Engineer: What surface does this nanobody cover on its target, an inclusion body protein from Burkholderia?

The target sequence is: MAEPNQPADEPARCSDVLVIADVATLLDAYPDASLDPDAPTPVGGKYLYVMYGGVEQALGRNDSRIVAPLSPGDALHLHESALSLYGEKRVLFYRMTPADMGIVGPIELHTRESTVVVPNPDDPMQPRAQDLTEHFWRVPLAAVGSTDCEADFMIADRTCAPLAYFTWQVRIEVLGDTSPA

The starting nanobody is: DVQLVESGGGSVQAGGSLRLSCAASGKTLSNLKVGWFRQAPGKEREGVAAGYPSVDNIYYADSVKGRFTVSLDNAENTVYLQMNSLKPEDTALYYCAATVRRGSDYLAPDYYDYWGQGTQVTVSS

Computed backbone of the complex, before any changes:
């Protein structure tokens, strides 16, 4: 479905946010983490880093806040990644639930087919295209304000075997469009 | 399934302290949203303190902030409510509750799935 039409002057905006989990440190800190996806283990925010563009947004903070200087009707696209040696373990959100649906609407997984540029090992100066399925979690912004959100994620190895289920309590702050003119 | 058993209620004079306990079996409390609720005679059940005690993420009702504290003993699978500076208006049947539901108002009783039987706290003037 196409993005919803706004009043005739502007299309809806979206911004990308990257959440990076320190997987090795997290698993070491929680050796008895839950294997029940319906009762994930709560984690402190120091293991998850939020990255986005702009000077104030690009702090790489681990303070359990996601800040959206965007207007109601806009959205965030959340991408999760593992900070993992050799990439053997992955972090995947599997459920994200805001506390106040009047601030942030239902958060859902979206996928799209994409052509991306990848390294060419035969000639790194000549990169090549590869088709893949991308995913992101779409966070619709319904009103200015803030809400807590329970972001549930798993750590899985490359066999798709879940190693742990965690829940991250993150505050999503919708500031409205405060960009300078 | 989780079973919750409260204890530690009793009578105390205003200004006194009590510590309530909620022992759980069936599920590890550290992985659940856990709360303390209370109901005075003729009133609706209200949230006192609730959240994720394992990460010290607890929301307190305004009427108890600074006086009540939630803590968790993982080894005993038990959550506590330390109640200090008690007032007669704190008199109520106190319940422990737990849930796996997401995104709810932590202090709203309607979102909790598992409940204890309650323990009476009476504060005399």

Analyst: It covers a target loop running from S34 to G44, together with strands carrying R95, T97, P98, E150, D152, T167 and Q169. Numbering is sequential along each chain, with no antibody scheme. All structures and binding effects here are predictions from modelled interfaces, and none is measured.

At the start, the binder's CDR1 meets the target loop through K27 and N31, while its K33 pairs with target E150. CDR2 contributes Y52, V55 and Y59, and CDR3 contributes V100, R102, G103 and Y106. Each trial is compared with the parent sequence, meaning the best design so far.

Engineer: What does R102D+G103N do in CDR3?

Analyst: Predicted binding is greatly reduced. In the parent sequence, binder R102 forms salt bridges with target E150 and D152 and lies against P40, R95 and T97, while the backbone of binder G103 hydrogen-bonds to E150. The variant has no reliable placement on the target. An aspartate facing two acids would plausibly be repelled, but the two mutations cannot be judged separately. Neither is kept.

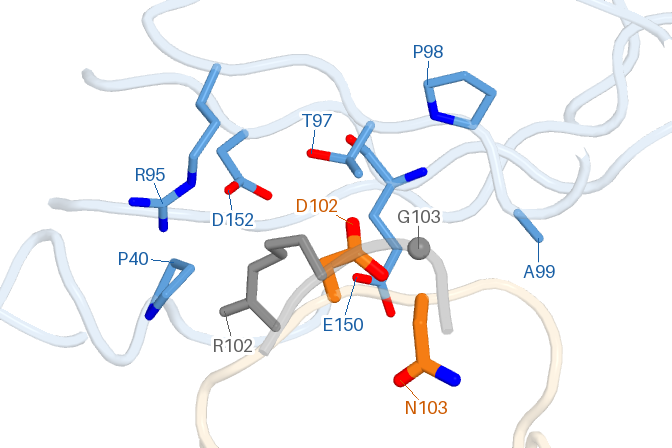
R102D+G103N is overlaid on the parent pose near target R95, E150 and D152, with old side chains gray, new ones orange and target residues blue. These views use one predicted model apiece and draw its polar contacts as dashes; the discussion ignores those that don't recur across predictions.

Engineer: And Y59M+G103R?

Analyst: The predicted effect is strongly negative. Methionine cannot reproduce the hydroxyl that binder Y59 offers in its contact with target D148, and arginine adds a long side chain where binder G103 approaches target E150. Either could contribute, and the modelled complex is too uncertain to show new contacts. The parent sequence stays.

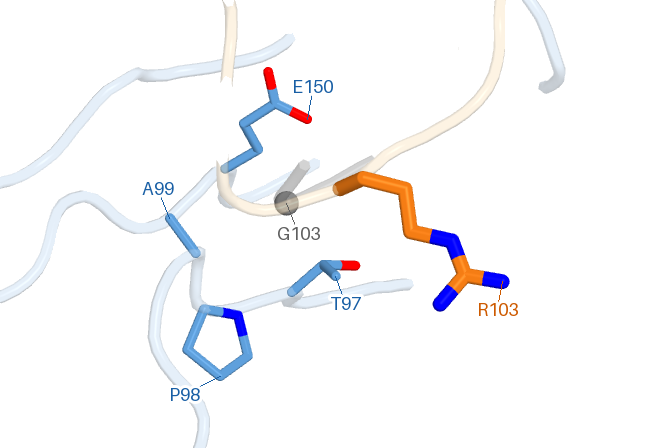
G103R is superimposed on the parent pose beside target T97, P98, A99 and E150.

Engineer: How does V100R fare?

Analyst: It reduces predicted binding and is dropped. Binder V100 rests against target D38, whereas the arginine only grazes D38 and A39 and forms no salt bridge. Elsewhere, binder R102 loses its packing against target P40 but gains a hydrogen bond to T167, and binder N57 meets target Q169. The lost packing may outweigh those gains, though the contacts give a mixed picture.

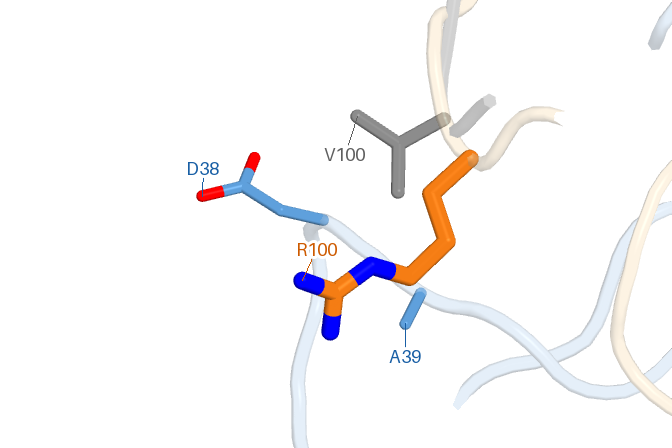
V100R is shown with target D38 and A39.

Engineer: What about Y52F in CDR2?

Analyst: Predicted binding is reduced, so tyrosine stays. Binder Y52 lies against target P42, E150 and Q169 and hydrogen-bonds to E150. Phenylalanine keeps P42 and Q169 but loses both contacts with E150. The hydroxyl is the only chemical difference, which suggests that it suits this partly polar patch.

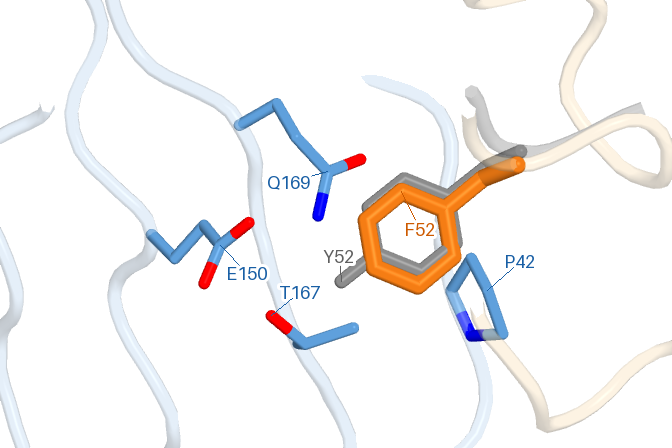
Y52F appears among target P42, E150, T167 and Q169.

Engineer: What happens with N31Y in CDR1?

Analyst: This has a large negative predicted effect and is discarded. Binder N31 nestles against target T41 and hydrogen-bonds to it. With tyrosine, no dependable binding arrangement emerges. A short amide probably fits close to the target loop in a way that a bulky ring cannot.

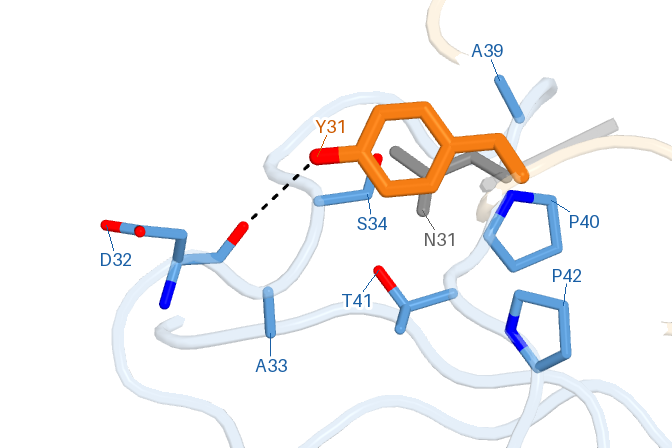
N31Y is shown by target S34, A39, P40, T41 and P42.

Engineer: What comes of I58F+G103F?

Analyst: Predicted binding is sharply reduced, and the pair is set aside. Binder I58 has no stable contact with the target, while binder G103 makes the backbone hydrogen bond to target E150. The variant cannot be positioned with confidence. Crowding at 103 is a reasonable suspicion, but this trial alone does not separate the mutations.

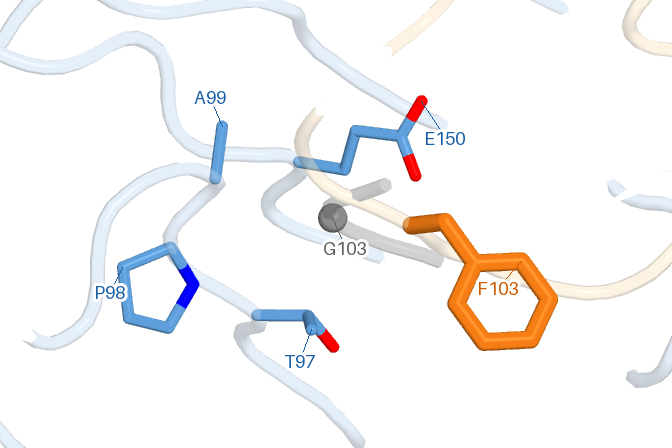
G103F, from the double mutant, is laid onto the parent pose near target T97, P98, A99 and E150.

Engineer: And G103F alone?

Analyst: The predicted effect is again strongly negative, so this mutation suffices without I58F. The parent's backbone contact with target E150 gives way to an unresolved interface. Every variant with asparagine, arginine or phenylalanine here fares badly, although only phenylalanine is isolated. Glycine stays, and the likely reason it suits is that the close approach needs its small size or backbone flexibility.

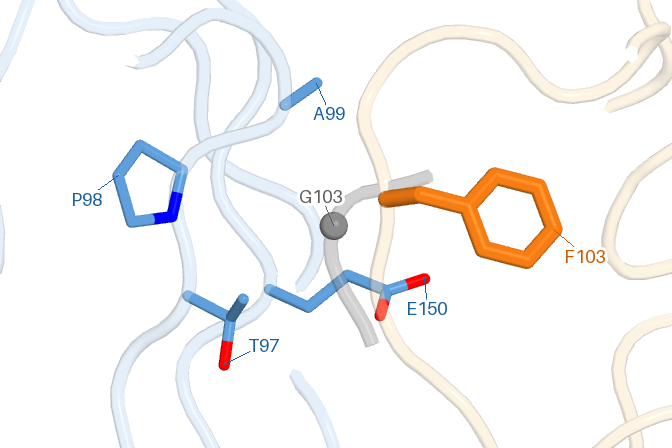
The single mutation G103F is overlaid on the parent pose by target T97, P98, A99 and E150.

Engineer: What does S30V do?

Analyst: Predicted binding is improved, and this variant becomes the parent sequence. Serine and valine at binder position 30 both only brush target P42. Elsewhere, binder R102 gains a hydrogen bond to target T167, while binder Y52 loses its hydrogen bond and packing with target E150. Valine may shift how the loops settle, but its own contacts do not explain the gain. That Y52 hydrogen bond also looks dispensable here, so its loss may not fully explain Y52F.

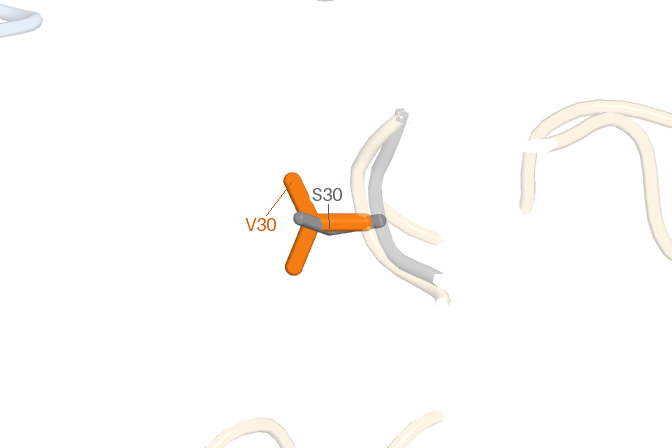
S30V is shown with no target residue near enough to draw.

Engineer: How about V55I in CDR2?

Analyst: The predicted effect is positive, and I55 joins V30 in the parent sequence. Both valine and isoleucine sit against target P42 and V43. The partners are the same, so the extra carbon presumably fills this hydrophobic contact more completely.

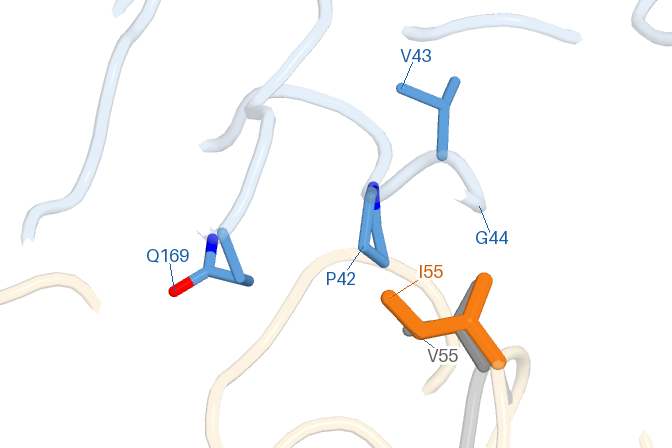
V55I is drawn with target P42, V43, G44 and Q169.

Engineer: What is the result of V100K?

Analyst: Predicted binding is essentially unchanged, so valine stays. In the current parent sequence, binder V100 only skims target D38 and A39. Lysine packs against both and forms a salt bridge with target D36, while binder R102 regains target P40. The cost of desolvating and ordering a flexible charged chain may cancel these gains. Unlike the earlier arginine, lysine finds an acidic partner, though the parent sequences differ.

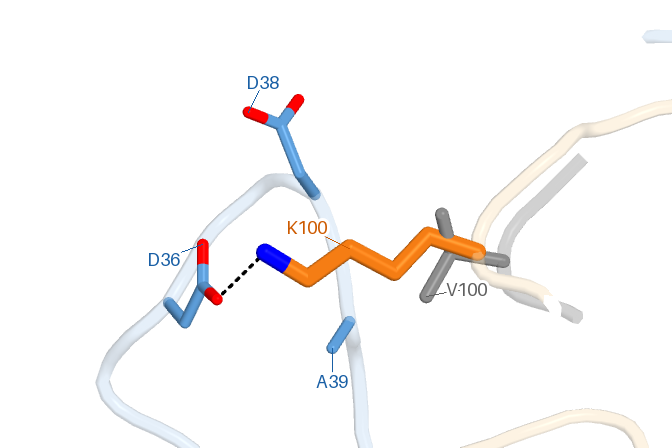
V100K is shown beside target D36, D38 and A39.

Engineer: And Y59H?

Analyst: The predicted effect is about neutral, and the mutation is not kept. Binder Y59 hydrogen-bonds to target D148, which the shorter histidine scarcely reaches. That bond appears to contribute little.

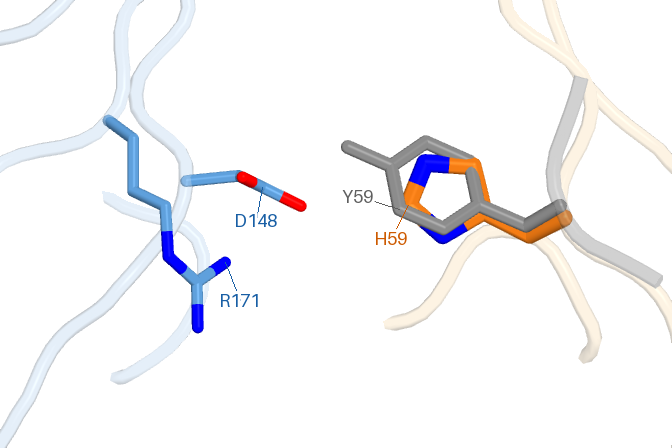
Y59H appears with target D148 and R171.

Engineer: What about S54T?

Analyst: It leaves predicted binding much the same, and serine remains. Either binder residue makes only glancing contact with target P42, so the added methyl group seems to find nothing useful to cover.

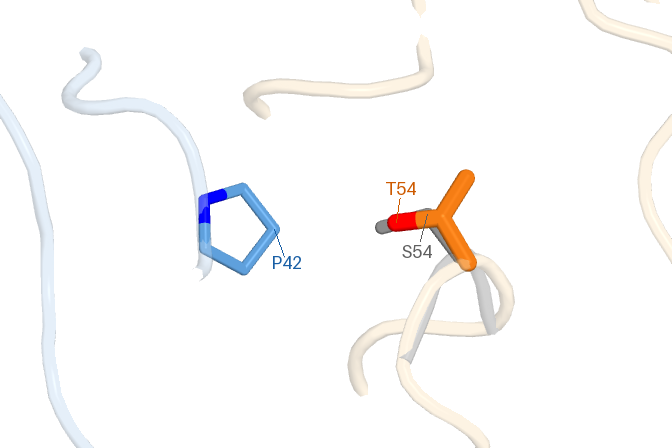
S54T is drawn next to target P42.

Engineer: How does T28P+S104V fare?

Analyst: Predicted binding improves, and both mutations enter the parent sequence. Neither binder position holds a steady target contact before or after, so contacts do not explain the result. Proline might stiffen CDR1, or valine might favor a useful CDR3 shape, but neither can be credited alone.

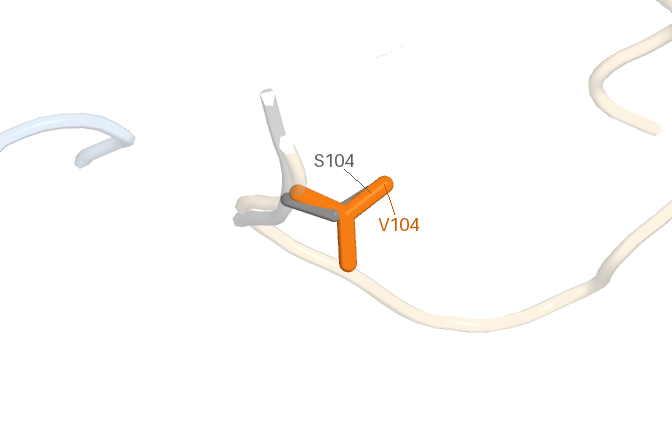
S104V is shown without target residues, as none lies close enough.

Engineer: What happens with Y52T?

Analyst: Predicted binding is greatly reduced, so tyrosine is retained. By now, binder Y52 lies across target P42, T167 and Q169. The threonine variant yields no trustworthy pose. Threonine has a hydroxyl but is probably too short to span loop and strand. Together with Y52F, this suggests that the site prefers a ring with a polar tip.

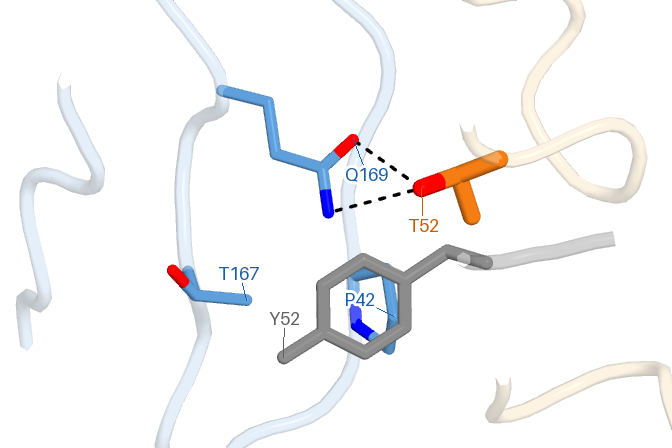
Y52T is shown among target P42, T167 and Q169.

Engineer: And R101L+Y106F in CDR3?

Analyst: There is little change in predicted binding, and the parent sequence stands. Arginine and leucine at binder position 101 both hardly meet target E150. Binder Y106 hydrogen-bonds to target Q169, while phenylalanine only brushes it. Neither the charge nor the hydroxyl seems essential, although opposing effects could cancel.

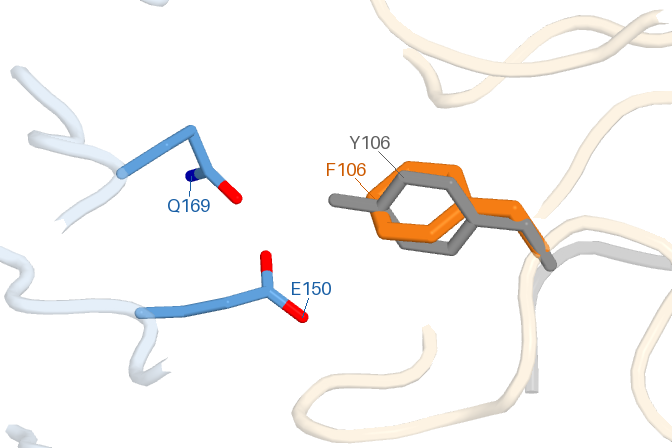
Y106F is drawn with target E150 and Q169.

Engineer: What does V100K do in this parent sequence?

Analyst: Its predicted effect is again roughly neutral, and it is not adopted. Lysine replaces valine's faint contacts with packing against target D38 and A39 and a salt bridge to D36. This time binder K27 loses its own bridge to D36, so one lysine may simply be standing in for another.

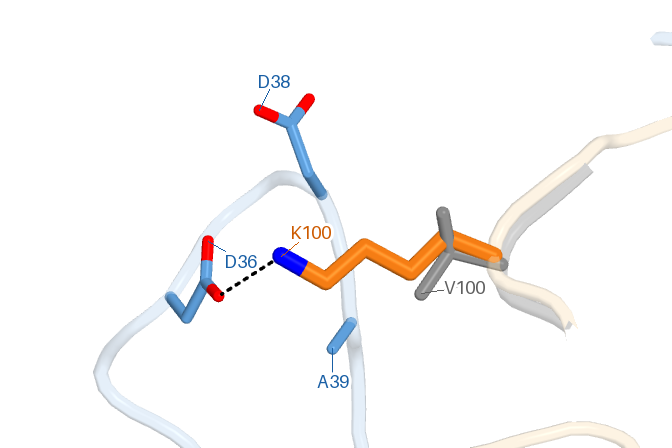
V100K appears alongside target D36, D38 and A39.

Engineer: Which design comes out best overall?

Analyst: The one carrying T28P+S30V+V55I+S104V. Its predicted binding is greatly improved over the start, and its interface is modelled with confidence.

Its sequence is: DVQLVESGGGSVQAGGSLRLSCAASGKPLVNLKVGWFRQAPGKEREGVAAGYPSIDNIYYADSVKGRFTVSLDNAENTVYLQMNSLKPEDTALYYCAATVRRGVDYLAPDYYDYWGQGTQVTVSS

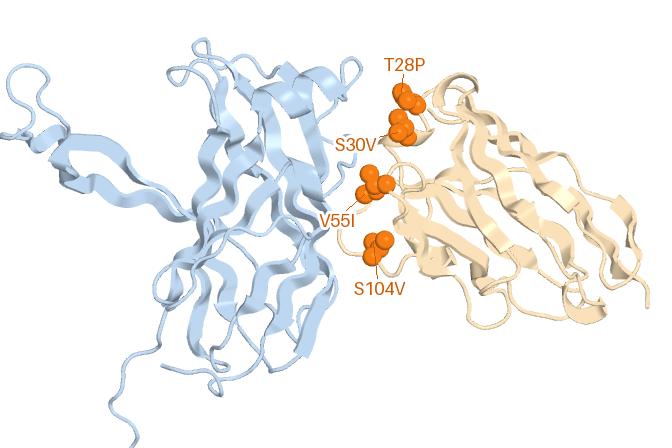
The whole final complex is shown with the target pale blue, the binder pale orange and the side chains of T28P+S30V+V55I+S104V as orange spheres.

Engineer: So what does this target want from a binder?

Analyst: The predictions favor positive charge facing the acidic strands. Binder K33 pairs with target E150, and binder R102 bridges E150 and D152 and hydrogen-bonds to T167, despite the like charge of target R95 nearby. Beside it, glycine is favored at binder position 103, where the backbone reaches E150.

Along the target loop, they favor a close fit: a small amide at binder 31 against target A39, P40 and T41, tyrosine at 52 across target P42, T167 and Q169, and isoleucine at 55 against target P42 and V43. Binder K27 supplies a salt bridge to target D36. Valine at binder 30, and proline at 28 together with valine at 104, are also favored despite little or no direct contact.

The hydrogen bonds from binder 59 and 106 seem to matter less, and lysine at 100 brings no net predicted gain. The changes to avoid are bulk at 31 or 103, arginine at 100, loss of the ring or hydroxyl at 52 and, probably, an acid at 102.